Variants of a minibinder against a YceI family protein

The target was a YceI family protein with this sequence: MAEIDGSWDTVTKTPLGEQQATLTIRQEGSSFTGSYSGAMGSVDIEDGQVEGDTLRWKVSVTVPMPLTLDCTARIEGDTITGDVGAGAFGSFPMTGTRVG

The starting minibinder had this sequence: MGYSKKQLEAIRKEVFEKMSEYYKKEYGEIVEDVEVWESEKGDLFILVIYYDEDGNKKYELIIMFNFLYREGFLLSEEEVENVEEVAEEIAENL

The two are predicted to dock like this:
């Protein structure tokens, strides 16, 4: 059983550069809530779901126009690895480590 | 170097489709075309060519830095004739 609660320092590798953000997660049964916080601001995650060691969630952004990012990840100990899906803009690998 | 030519064309198509829906629904504006290219620094330039609700043709340059931050600039027809150079000049002064 993966322990997902806490804060995770993440890096997402995109063609526009590496994006660093802190992902803060609180599990609530089979779902979770949380937020990403980084240099350009903070966004709440949406539709967080937990199935075993796998997490799925969405992030709504408005750049360049309203878009929903579809995210997945797996947690193993203090390491998180996953992907951020941005439609035609691509799917971007995300990695991170627990910090709190 | 961020995007391949095929990736840029795929981005152009998705931006055109989603902006057309959004502009029409929210503002009564009609997107005629979208152009997408990469800046010298690796940012993304998006030119939206559209008609406002009064039927006036408009040109908006969007400089996309990431999925949380962009800047937008209305361009004149003269500026659009040299849009790649104009876009780089604008980006350099941000």
């Amino acid at each position: 059983m993966a322990e997902i609660d806490g804060s995770w320092d993440t890096v997402t590798k995109t063609p526009l550069g590496e994006q660093q953000a802190t992902l803060t997660i609180r599990q609530e049964g089979s779902s979770f809530t949380g937020s990403y916080s980084g240099a350009m601001g903070s966004v709440d995650i949406e539709d967080g779901q937990v199935e075993g060691d796998t997490l799925r969630w969405k992030v709504s952004v408005t750049v360049p126009m309203p878009l929903t990012l579809d995210c997945t990840a797996r947690i193993e100990g203090d390491t998180i690895t996953g992907d951020v899906g941005a439609g035609a803009f691509g799917s971007f690998p995300m990695t991170g480590t627990r910090v709190g | 170097m961020g995007y391949s030519k095929k990736q840029l064309e795929a981005i152009r198509k998705e931006v055109f489709e989603k902006m057309s829906e959004y502009y029409k629904k929210e503002y009564g504006e009609i997107v005629e075309d979208v152009e997408v290219w990469e800046s010298e620094k690796g940012d993304l330039f998006i030119l939206v060519i559209y008609y406002d609700e009064d039927g006036n043709k408009k040109y908006e340059l969007i400089i996309m830095f990431n999925f949380l931050y962009r800047e937008g600039f209305l361009l004149s027809e003269e500026e659009v004739e040299n849009v790649e150079e104009v876009a780089e000049e604008i980006a350099e002064n941000l």

Every structure and every effect on binding described here was predicted by computation, and none was measured.

The first variant carried p.Met1Glu, at the binder's N-terminus, where the methionine had no lasting contact with the target. With the glutamate swapped in, the design ended up a stronger predicted binder and became the parent. Glu1 made no steady contact either, but the packing shifted elsewhere. Binder Ile46 moved from target Pro64 to Met65, binder Ile62 met that proline, and binder Glu14 reached target Gly87, while binder Lys18 and Met19 each gave up some contact. Nothing local explained the gain.

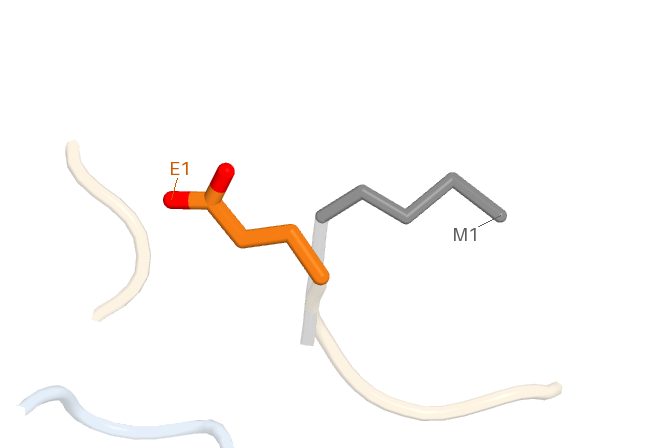
The site of p.Met1Glu, with the old side chain gray and the new one orange; target residues, blue in close-ups, were too distant to draw. Here and below, any dashes link polar atoms that lie close in one sampled model; the text goes by what most predictions agree on, which may be fewer bonds.

Next came p.Glu14Gln with p.Val15Ala, both in the first helix. Binder Glu14 had lain against target Gly87 and Ala88, hydrogen bonding to the Ala88 backbone, and binder Val15 had touched target Met65 and Phe89. The way I saw it, the pair was a large loss for predicted binding, and the parent stayed. Gln14 kept the glutamate's contacts, whereas Ala15 only grazed Met65. Lost hydrophobic packing was a plausible cause, though I could not separate it from the loss of charge at position 14.

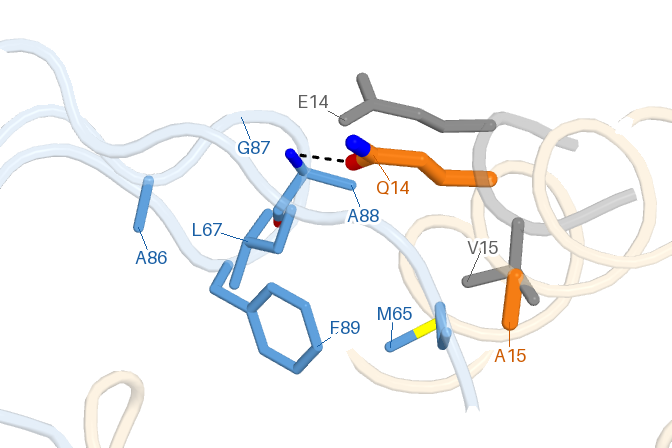
The mutations p.Glu14Gln and p.Val15Ala, with target Met65, Leu67 and Ala86 through Phe89.

The mutations p.Ile11Val and p.Leu44Phe changed two neighbors of target Phe89. Binder Ile11 had touched that ring and target Ala88 from the first helix, and binder Leu44 had met the ring from the second strand. Versus the parent, the variant was predicted to bind about equally well, and it was not kept. Val11 held both contacts, and Phe44 added target Leu16, while binder Arg70 lost a hydrogen bond to the backbone of target Val63. This patch seemed to tolerate some redistribution of hydrophobic bulk.

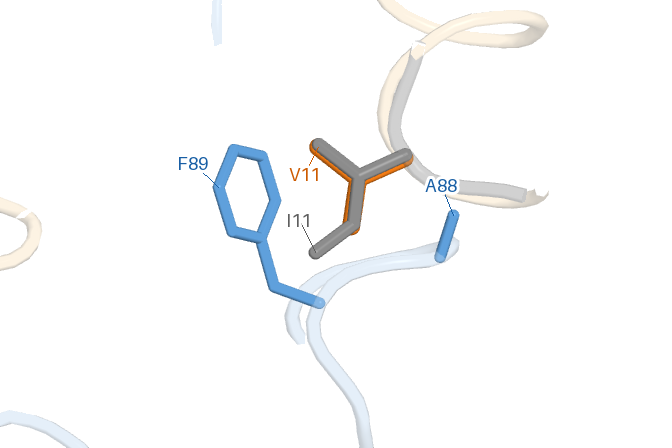
The mutation p.Ile11Val beside target Ala88 and Phe89.

Another variant combined p.Ile11Trp, at the same contact with target Ala88 and Phe89, and p.Glu71Val, in the fourth strand, where the glutamate had only brushed target Pro64. With these swapped in, the design came out a far weaker binder in the prediction and was dropped. It had no reliable placement on the target, so there were no new contacts to read. I suspected that the indole was too large for the space beside Phe89, but neither mutation was tested alone.

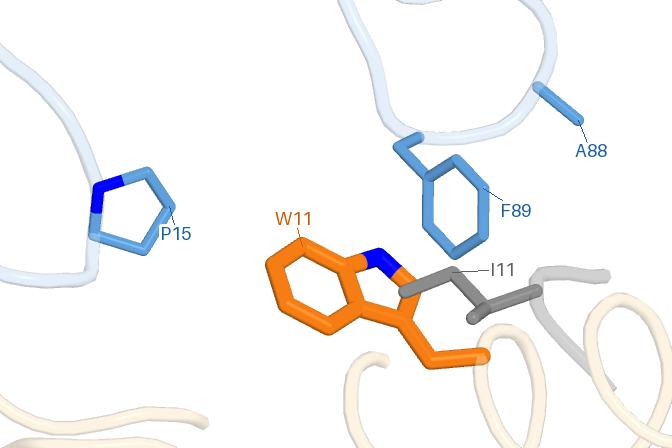
The mutation p.Ile11Trp, with target Pro15, Ala88 and Phe89.

On its own, p.Glu14Met replaced the binder glutamate that lay on target Gly87 and bonded to the backbone of target Ala88. I read it as a large loss for modelled binding, and Glu14 stayed. The methionine touched target Gly87, Ala88 and Phe89 without the hydrogen bond. Among other shifts, binder Val15 came off Phe89 and binder Phe67 came off target Leu67. My inference was that this position preferred a polar, perhaps acidic, side chain, and that a greasy one disturbed the neighboring packing.

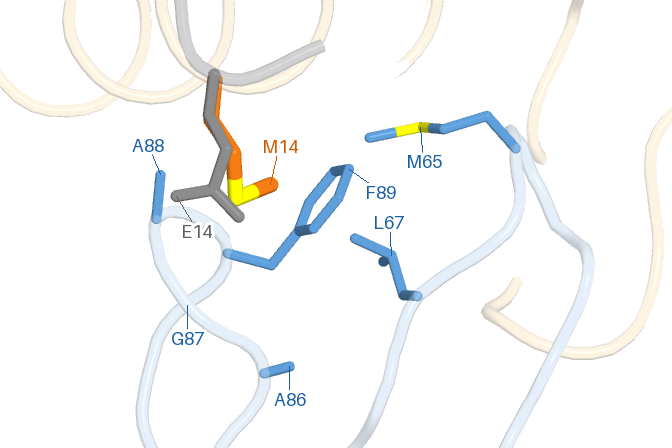
The mutation p.Glu14Met among target Met65, Leu67 and Ala86 through Phe89.

The mutation p.Val15Phe put an aromatic ring where the binder's valine had nestled against target Met65 and Phe89. Versus the parent, it was predicted to bind far worse, and it was set aside. The complex could not be modelled with confidence. Most likely the space between the helix and those two target side chains suited a compact residue and could not comfortably take a ring.

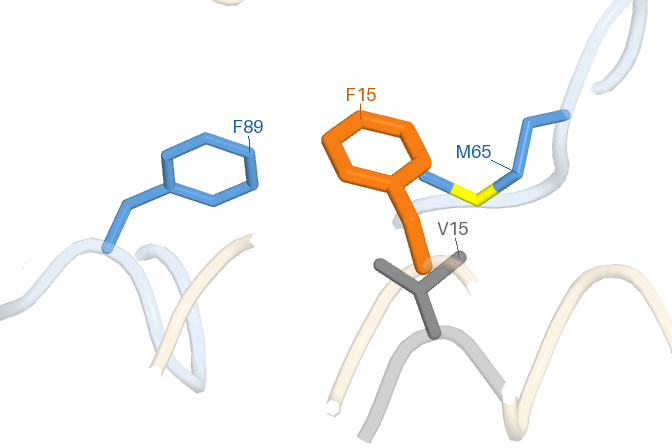
The mutation p.Val15Phe next to target Met65 and Phe89.

Two binder tyrosines changed together in p.Tyr3Asn and p.Tyr69Ser. Tyr3, in the N-terminal loop, had rested on target Pro15 and hydrogen bonded to the backbone of target Phe89, while Tyr69, in the fourth strand, had covered target Met40. Swapping in both left a much weaker predicted binder, which went no further. No trustworthy binding geometry emerged. Small polar residues presumably could not replace the rings against these nonpolar partners, although either change might have done most of the harm.

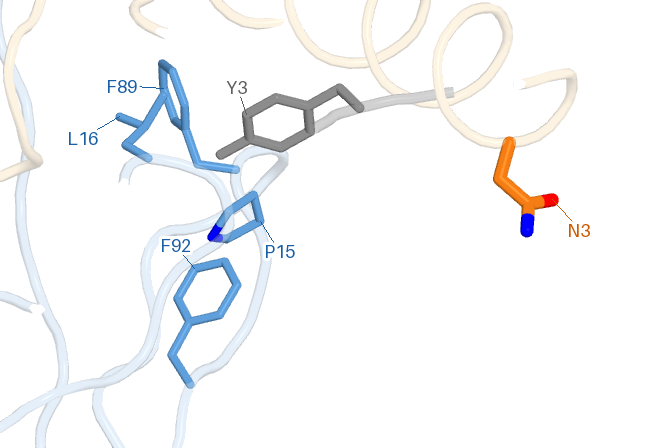
The mutation p.Tyr3Asn, with the variant laid onto the parent's pose, near target Pro15, Leu16, Phe89 and Phe92.

In the binder's first strand, p.Glu38Gln altered a residue with no steady target contact. To my eye this was a gain for predicted binding, and the variant became the parent. Gln38 formed a hydrogen bond to the backbone of target Pro15, and binder Leu44 took over from binder Met64 against target Leu16. An amide can donate a hydrogen bond to a backbone carbonyl, which a carboxylate cannot, and that probably explained how a change of almost no size could help.

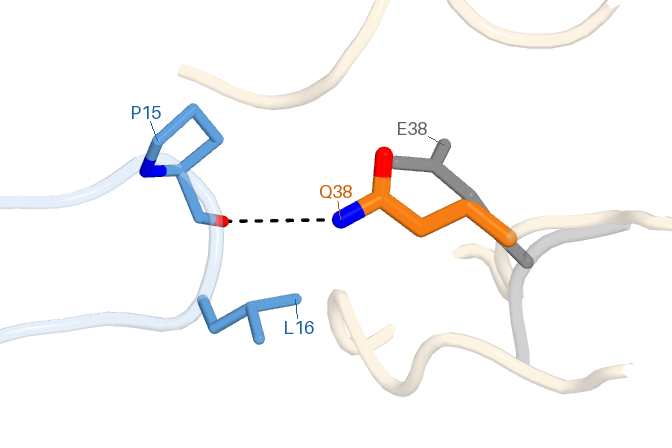
The mutation p.Glu38Gln beside target Pro15 and Leu16.

The next variant paired p.Gly2Lys with p.Phe67Tyr. Binder Gly2 had only skimmed target Pro15. Binder Phe67, in the loop after the third strand, had sat among target Thr14, Leu16, Leu67, Leu69, Ala86, Phe89 and Phe92, with its backbone hydrogen bonded to target Gln19. Compared with the parent, the variant was computed to bind far worse and was discarded. Lys2 found no partner, and Tyr67 retained only Thr14, Leu16, Phe89 and Phe92 of that pocket. The cost of burying a hydroxyl in nonpolar surroundings seemed the likelier cause, though the lysine could have contributed.

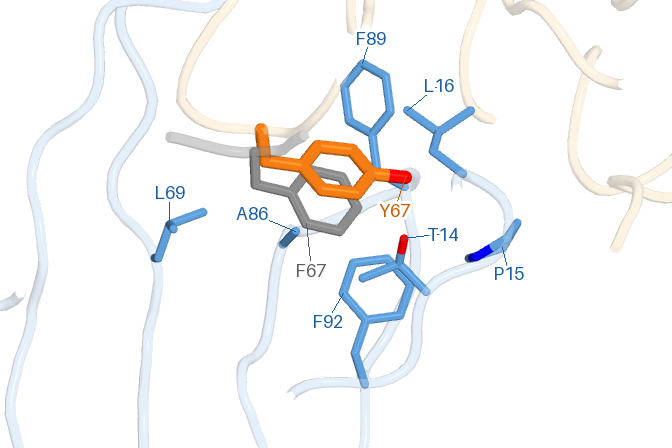
The mutation p.Phe67Tyr, with target residues including Thr14, Leu16, Leu69, Ala86, Phe89 and Phe92.

The single mutation p.Phe67Asp exchanged the same pocket-filling ring for a short acid. With aspartate swapped in, the design ended up a far weaker binder by prediction, so Phe67 remained. Asp67 made only glancing contact with target Gln19. Binder Gln38 also lost its bond to target Pro15, and binder Leu44 and Met64 lost packing. This variant isolated position 67, and it suggested that the phenylalanine anchored the wider interface in a pocket poorly suited to a charge.

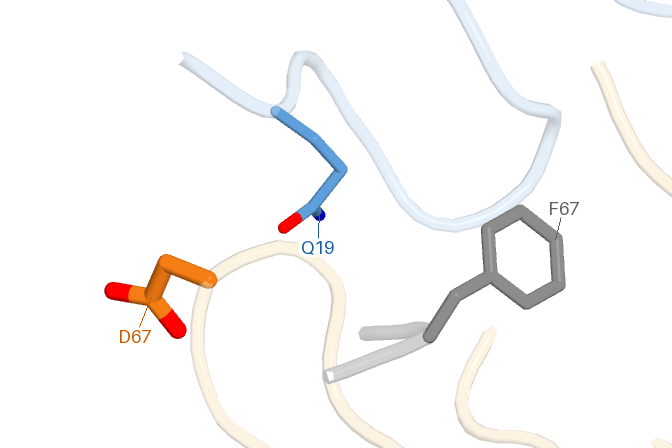
The mutation p.Phe67Asp near target Gln19, with the parent binder laid onto the new pose.

Then came p.Asp43Pro and p.Asn66Ser. Binder Asp43, in the second strand, had made no consistent contact, and binder Asn66, in the third, had leaned on target Gln19. As I saw it, the pair was a gain for computed binding, and both were carried forward. Pro43 just reached target Leu16, and Ser66 stayed on Gln19. Binder Met64 returned to Leu16 in place of binder Leu44 and left target Met65. Removing a charge near the leucine may have helped, as may a smaller neighbor for binder Phe67, but the contacts did not settle it.

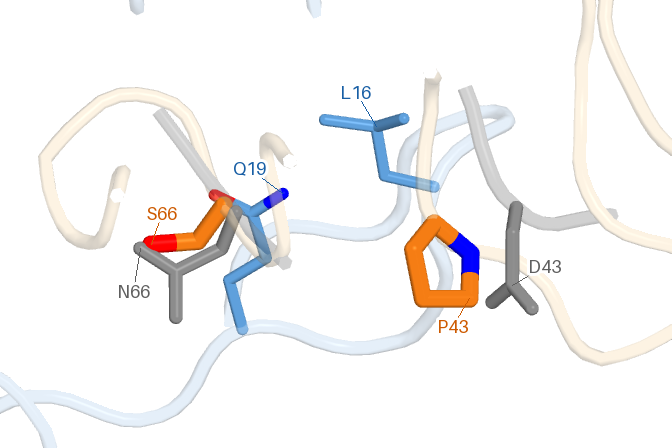
The mutations p.Asn66Ser and p.Asp43Pro, with target Leu16 and Gln19.

Together, p.Tyr3Phe and p.Phe67Tyr took a hydroxyl off one binder ring and put one on another. In this parent, Tyr3 had touched target Pro15, Leu16 and Phe89 and bonded to the Phe89 backbone, while Phe67 had filled its pocket, which here included target Val84. Versus the parent, the variant bound worse in the prediction and was not retained. Phe3 kept the packing but lost the hydrogen bond. Tyr67 touched only target Thr14, Leu67 and Leu69, away from both of the pocket's aromatic rings. That again fitted a pocket averse to a hydroxyl, though the lost bond at position 3 may also have counted.

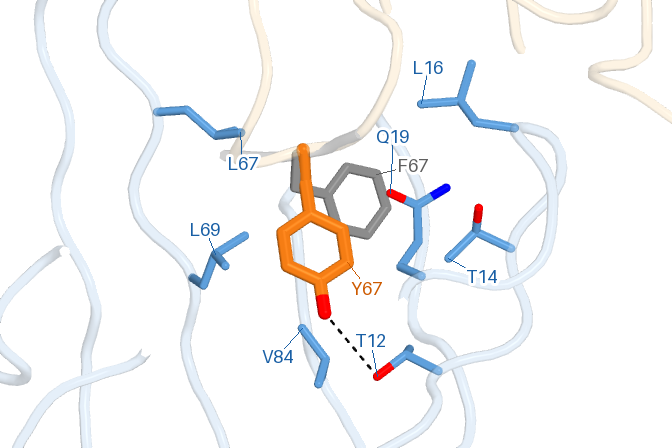
The mutation p.Phe67Tyr among target Thr12, Thr14, Leu16, Gln19, Leu67, Leu69 and Val84.

The pair p.Tyr3Met and p.Val15Phe changed the binder tyrosine lying on target Pro15, Leu16 and Phe89, and the binder valine lying on target Met65 and Phe89. Once they were swapped in, the design was expected to be a far weaker binder, and the parent stood. Met3 kept Pro15 and Phe89 but lost Leu16 and the backbone hydrogen bond. Phe15 had the same partners as the valine, so its contacts revealed little. Since that mutation had already been damaging alone, crowding at position 15 was probably part of the trouble.

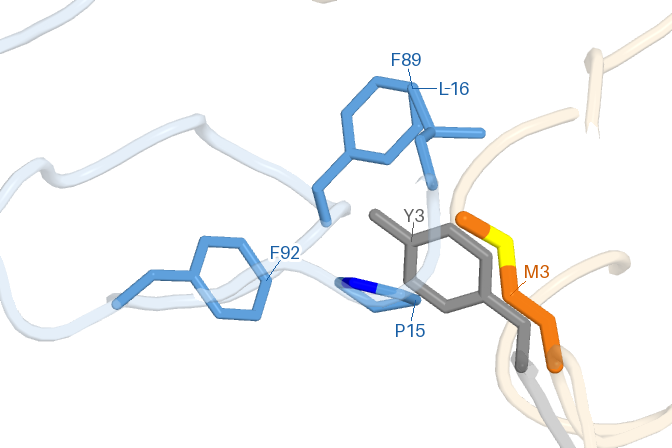
The mutation p.Tyr3Met, with target Pro15, Leu16, Phe89 and Phe92.

Farther along the first helix, p.Lys18Val and p.Lys25Glu replaced two binder lysines, neither in steady contact with the target in the parent. I took the result as a gain for predicted binding, and this variant became the parent. Val18 settled against target Pro66, while Glu25 stayed clear of the interface. A compact nonpolar side chain on a proline ring was an appealing explanation, but the two mutations also made the binder more negative, and neither could take sole credit.

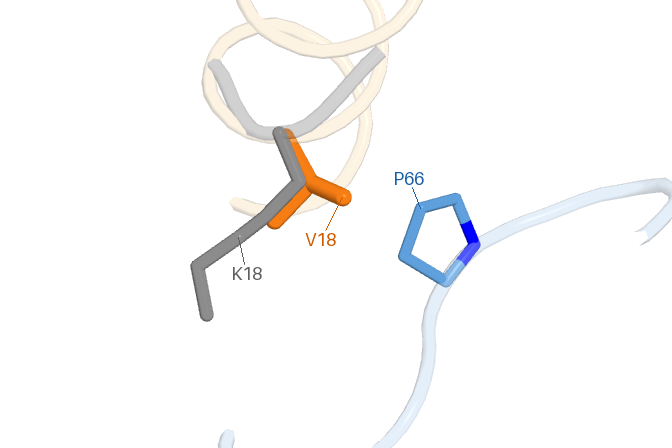
The mutation p.Lys18Val beside target Pro66.

With p.Gly2Phe and p.Met19Tyr, rings replaced the binder glycine that skimmed target Pro15 and the helix methionine that rested on target Met65. Against the parent, the variant was modelled as binding worse, and it was left behind. Phe2 still hardly reached Pro15, and Tyr19 still lay on Met65. Binder Ile46 and Ile62 even gained contacts, with target Phe89 and Met65 respectively, so the contacts did not account for the loss.

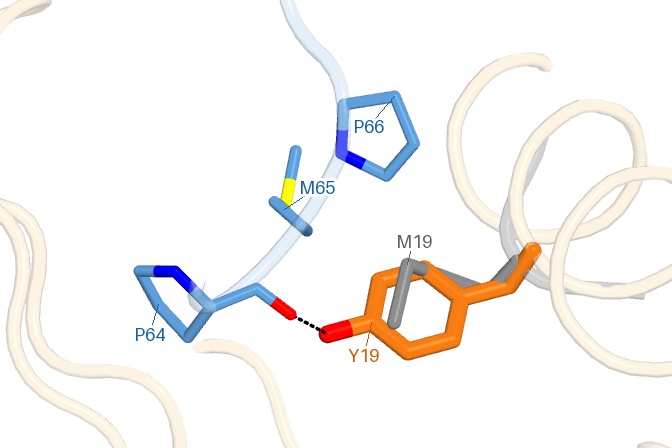
The mutation p.Met19Tyr, with target Pro64, Met65 and Pro66.

Another variant joined p.Tyr3Ile to p.Leu68Val. Binder Tyr3 had spanned target Pro15, Leu16 and Phe89, and binder Leu68, in the loop beside Phe67, had reached target Met40, Val59, Val61 and Leu69. Swapping in the two branched residues gave a much weaker predicted binder, and neither was kept. Ile3 touched only Pro15 and made no hydrogen bond. Val68 touched only target Val43 and Val61, and the backbone of binder Phe67 lost its bond to target Gln19. Both replacements looked too short for their sites, though I could not apportion the damage.

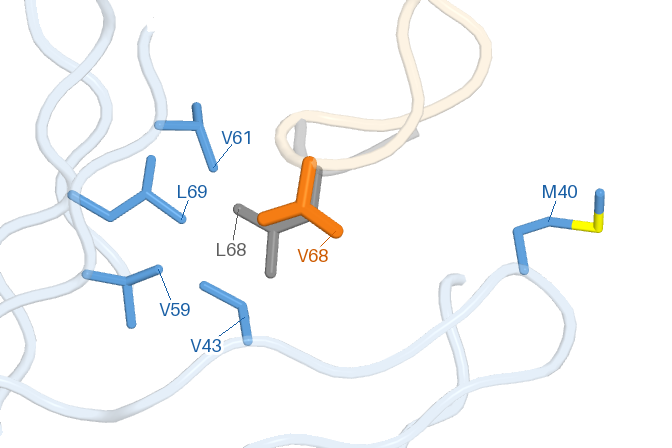
The mutation p.Leu68Val among target Met40, Val43, Val59, Val61 and Leu69.

The mutation p.Glu14Asp shortened the binder acid that touched target Ala88 and bonded to its backbone. The way I read it, this was a non-event for predicted binding, and the parent kept Glu14. Asp14 still lay against Ala88 but made no hydrogen bond. That bond therefore seemed dispensable, at least in this parent, and the earlier loss with methionine more likely reflected the exchange of an acid for a hydrophobic side chain.

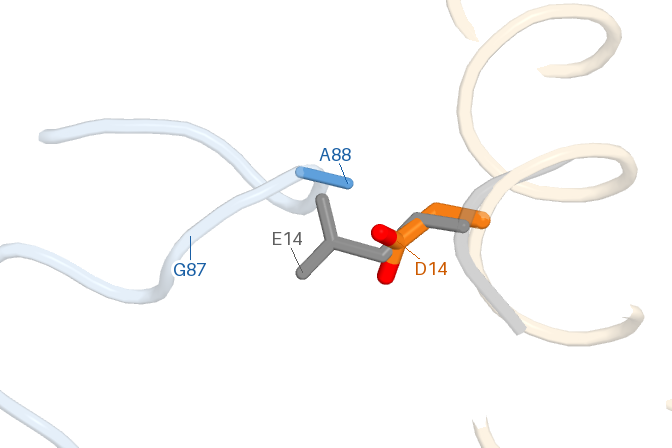
The mutation p.Glu14Asp next to target Gly87 and Ala88.

In the third strand, p.Phe65Leu replaced a binder ring that had only brushed target Leu16 and Gln19. Versus the parent, it was predicted to bind about equally well, and it was not adopted. Leu65 was just as marginal against the same residues, and binder Phe67 lost its contact with target Leu67 at no evident cost. Position 65 apparently lay too far toward the rim for its ring to matter.

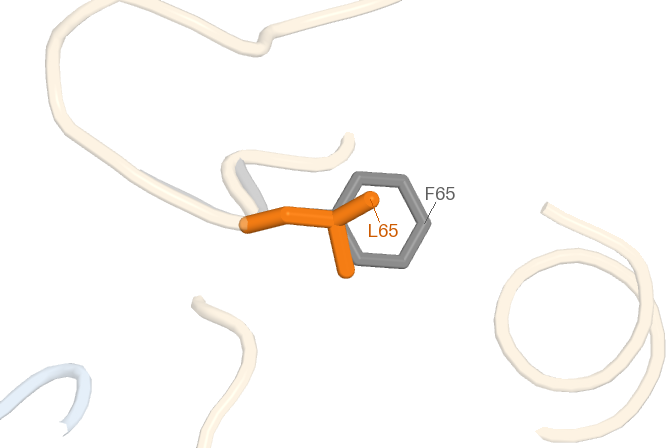
The site of p.Phe65Leu, with no target residue near enough to draw.

The best design overall carried p.Met1Glu, p.Lys18Val, p.Lys25Glu, p.Glu38Gln, p.Asp43Pro and p.Asn66Ser. It was predicted to bind far better than the starting design, and its interface was modelled with confidence. Its sequence was: EGYSKKQLEAIRKEVFEVMSEYYKEEYGEIVEDVEVWQSEKGPLFILVIYYDEDGNKKYELIIMFSFLYREGFLLSEEEVENVEEVAEEIAENL

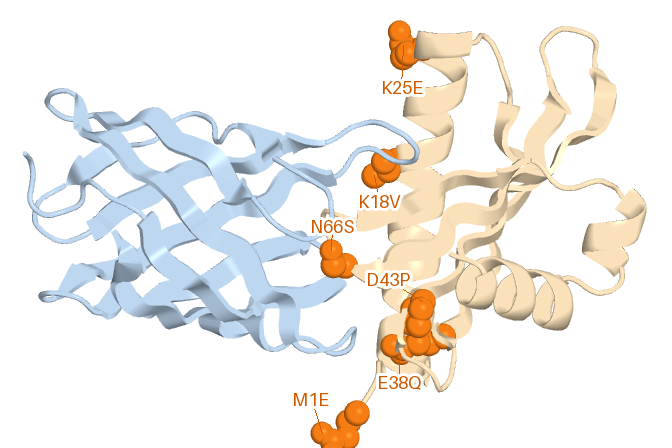
The whole final complex, with the target pale blue, the binder pale orange and the side chains that differ from the start as orange spheres.

Taken together, the predictions favored closely fitted hydrophobic side chains surrounded by hydrogen bonds to the target's backbone. At the center, the binder did best with phenylalanine at 67, in the pocket lined by target Leu16, Leu69, Phe89 and Phe92, and with leucine at 68 against target Met40, Val59 and Val61. Binder Tyr3 supplied both a ring and a bond to the backbone of target Phe89, and an amide at binder position 38 suited the backbone of target Pro15. Binder Tyr69 covered target Met40, and binder Arg70, which was never varied, bonded to the backbone of target Val63 and Met65.

Along the binder's helix, the predictions favored an aliphatic residue at 11 and an acid at 14 beside target Ala88, and valine at 15 against target Met65. Binder Val18, on target Pro66, was favored together with Glu25, as were binder Pro43 and Ser66 as a pair. The clearest things to avoid were an acid at 67, a bulky ring at 15 and methionine at 14. On the less certain evidence of paired mutations, the predictions also disfavored a hydroxyl on the ring at 67, tryptophan at 11, smaller residues at 15, 68 or 69, and every replacement tried for Tyr3.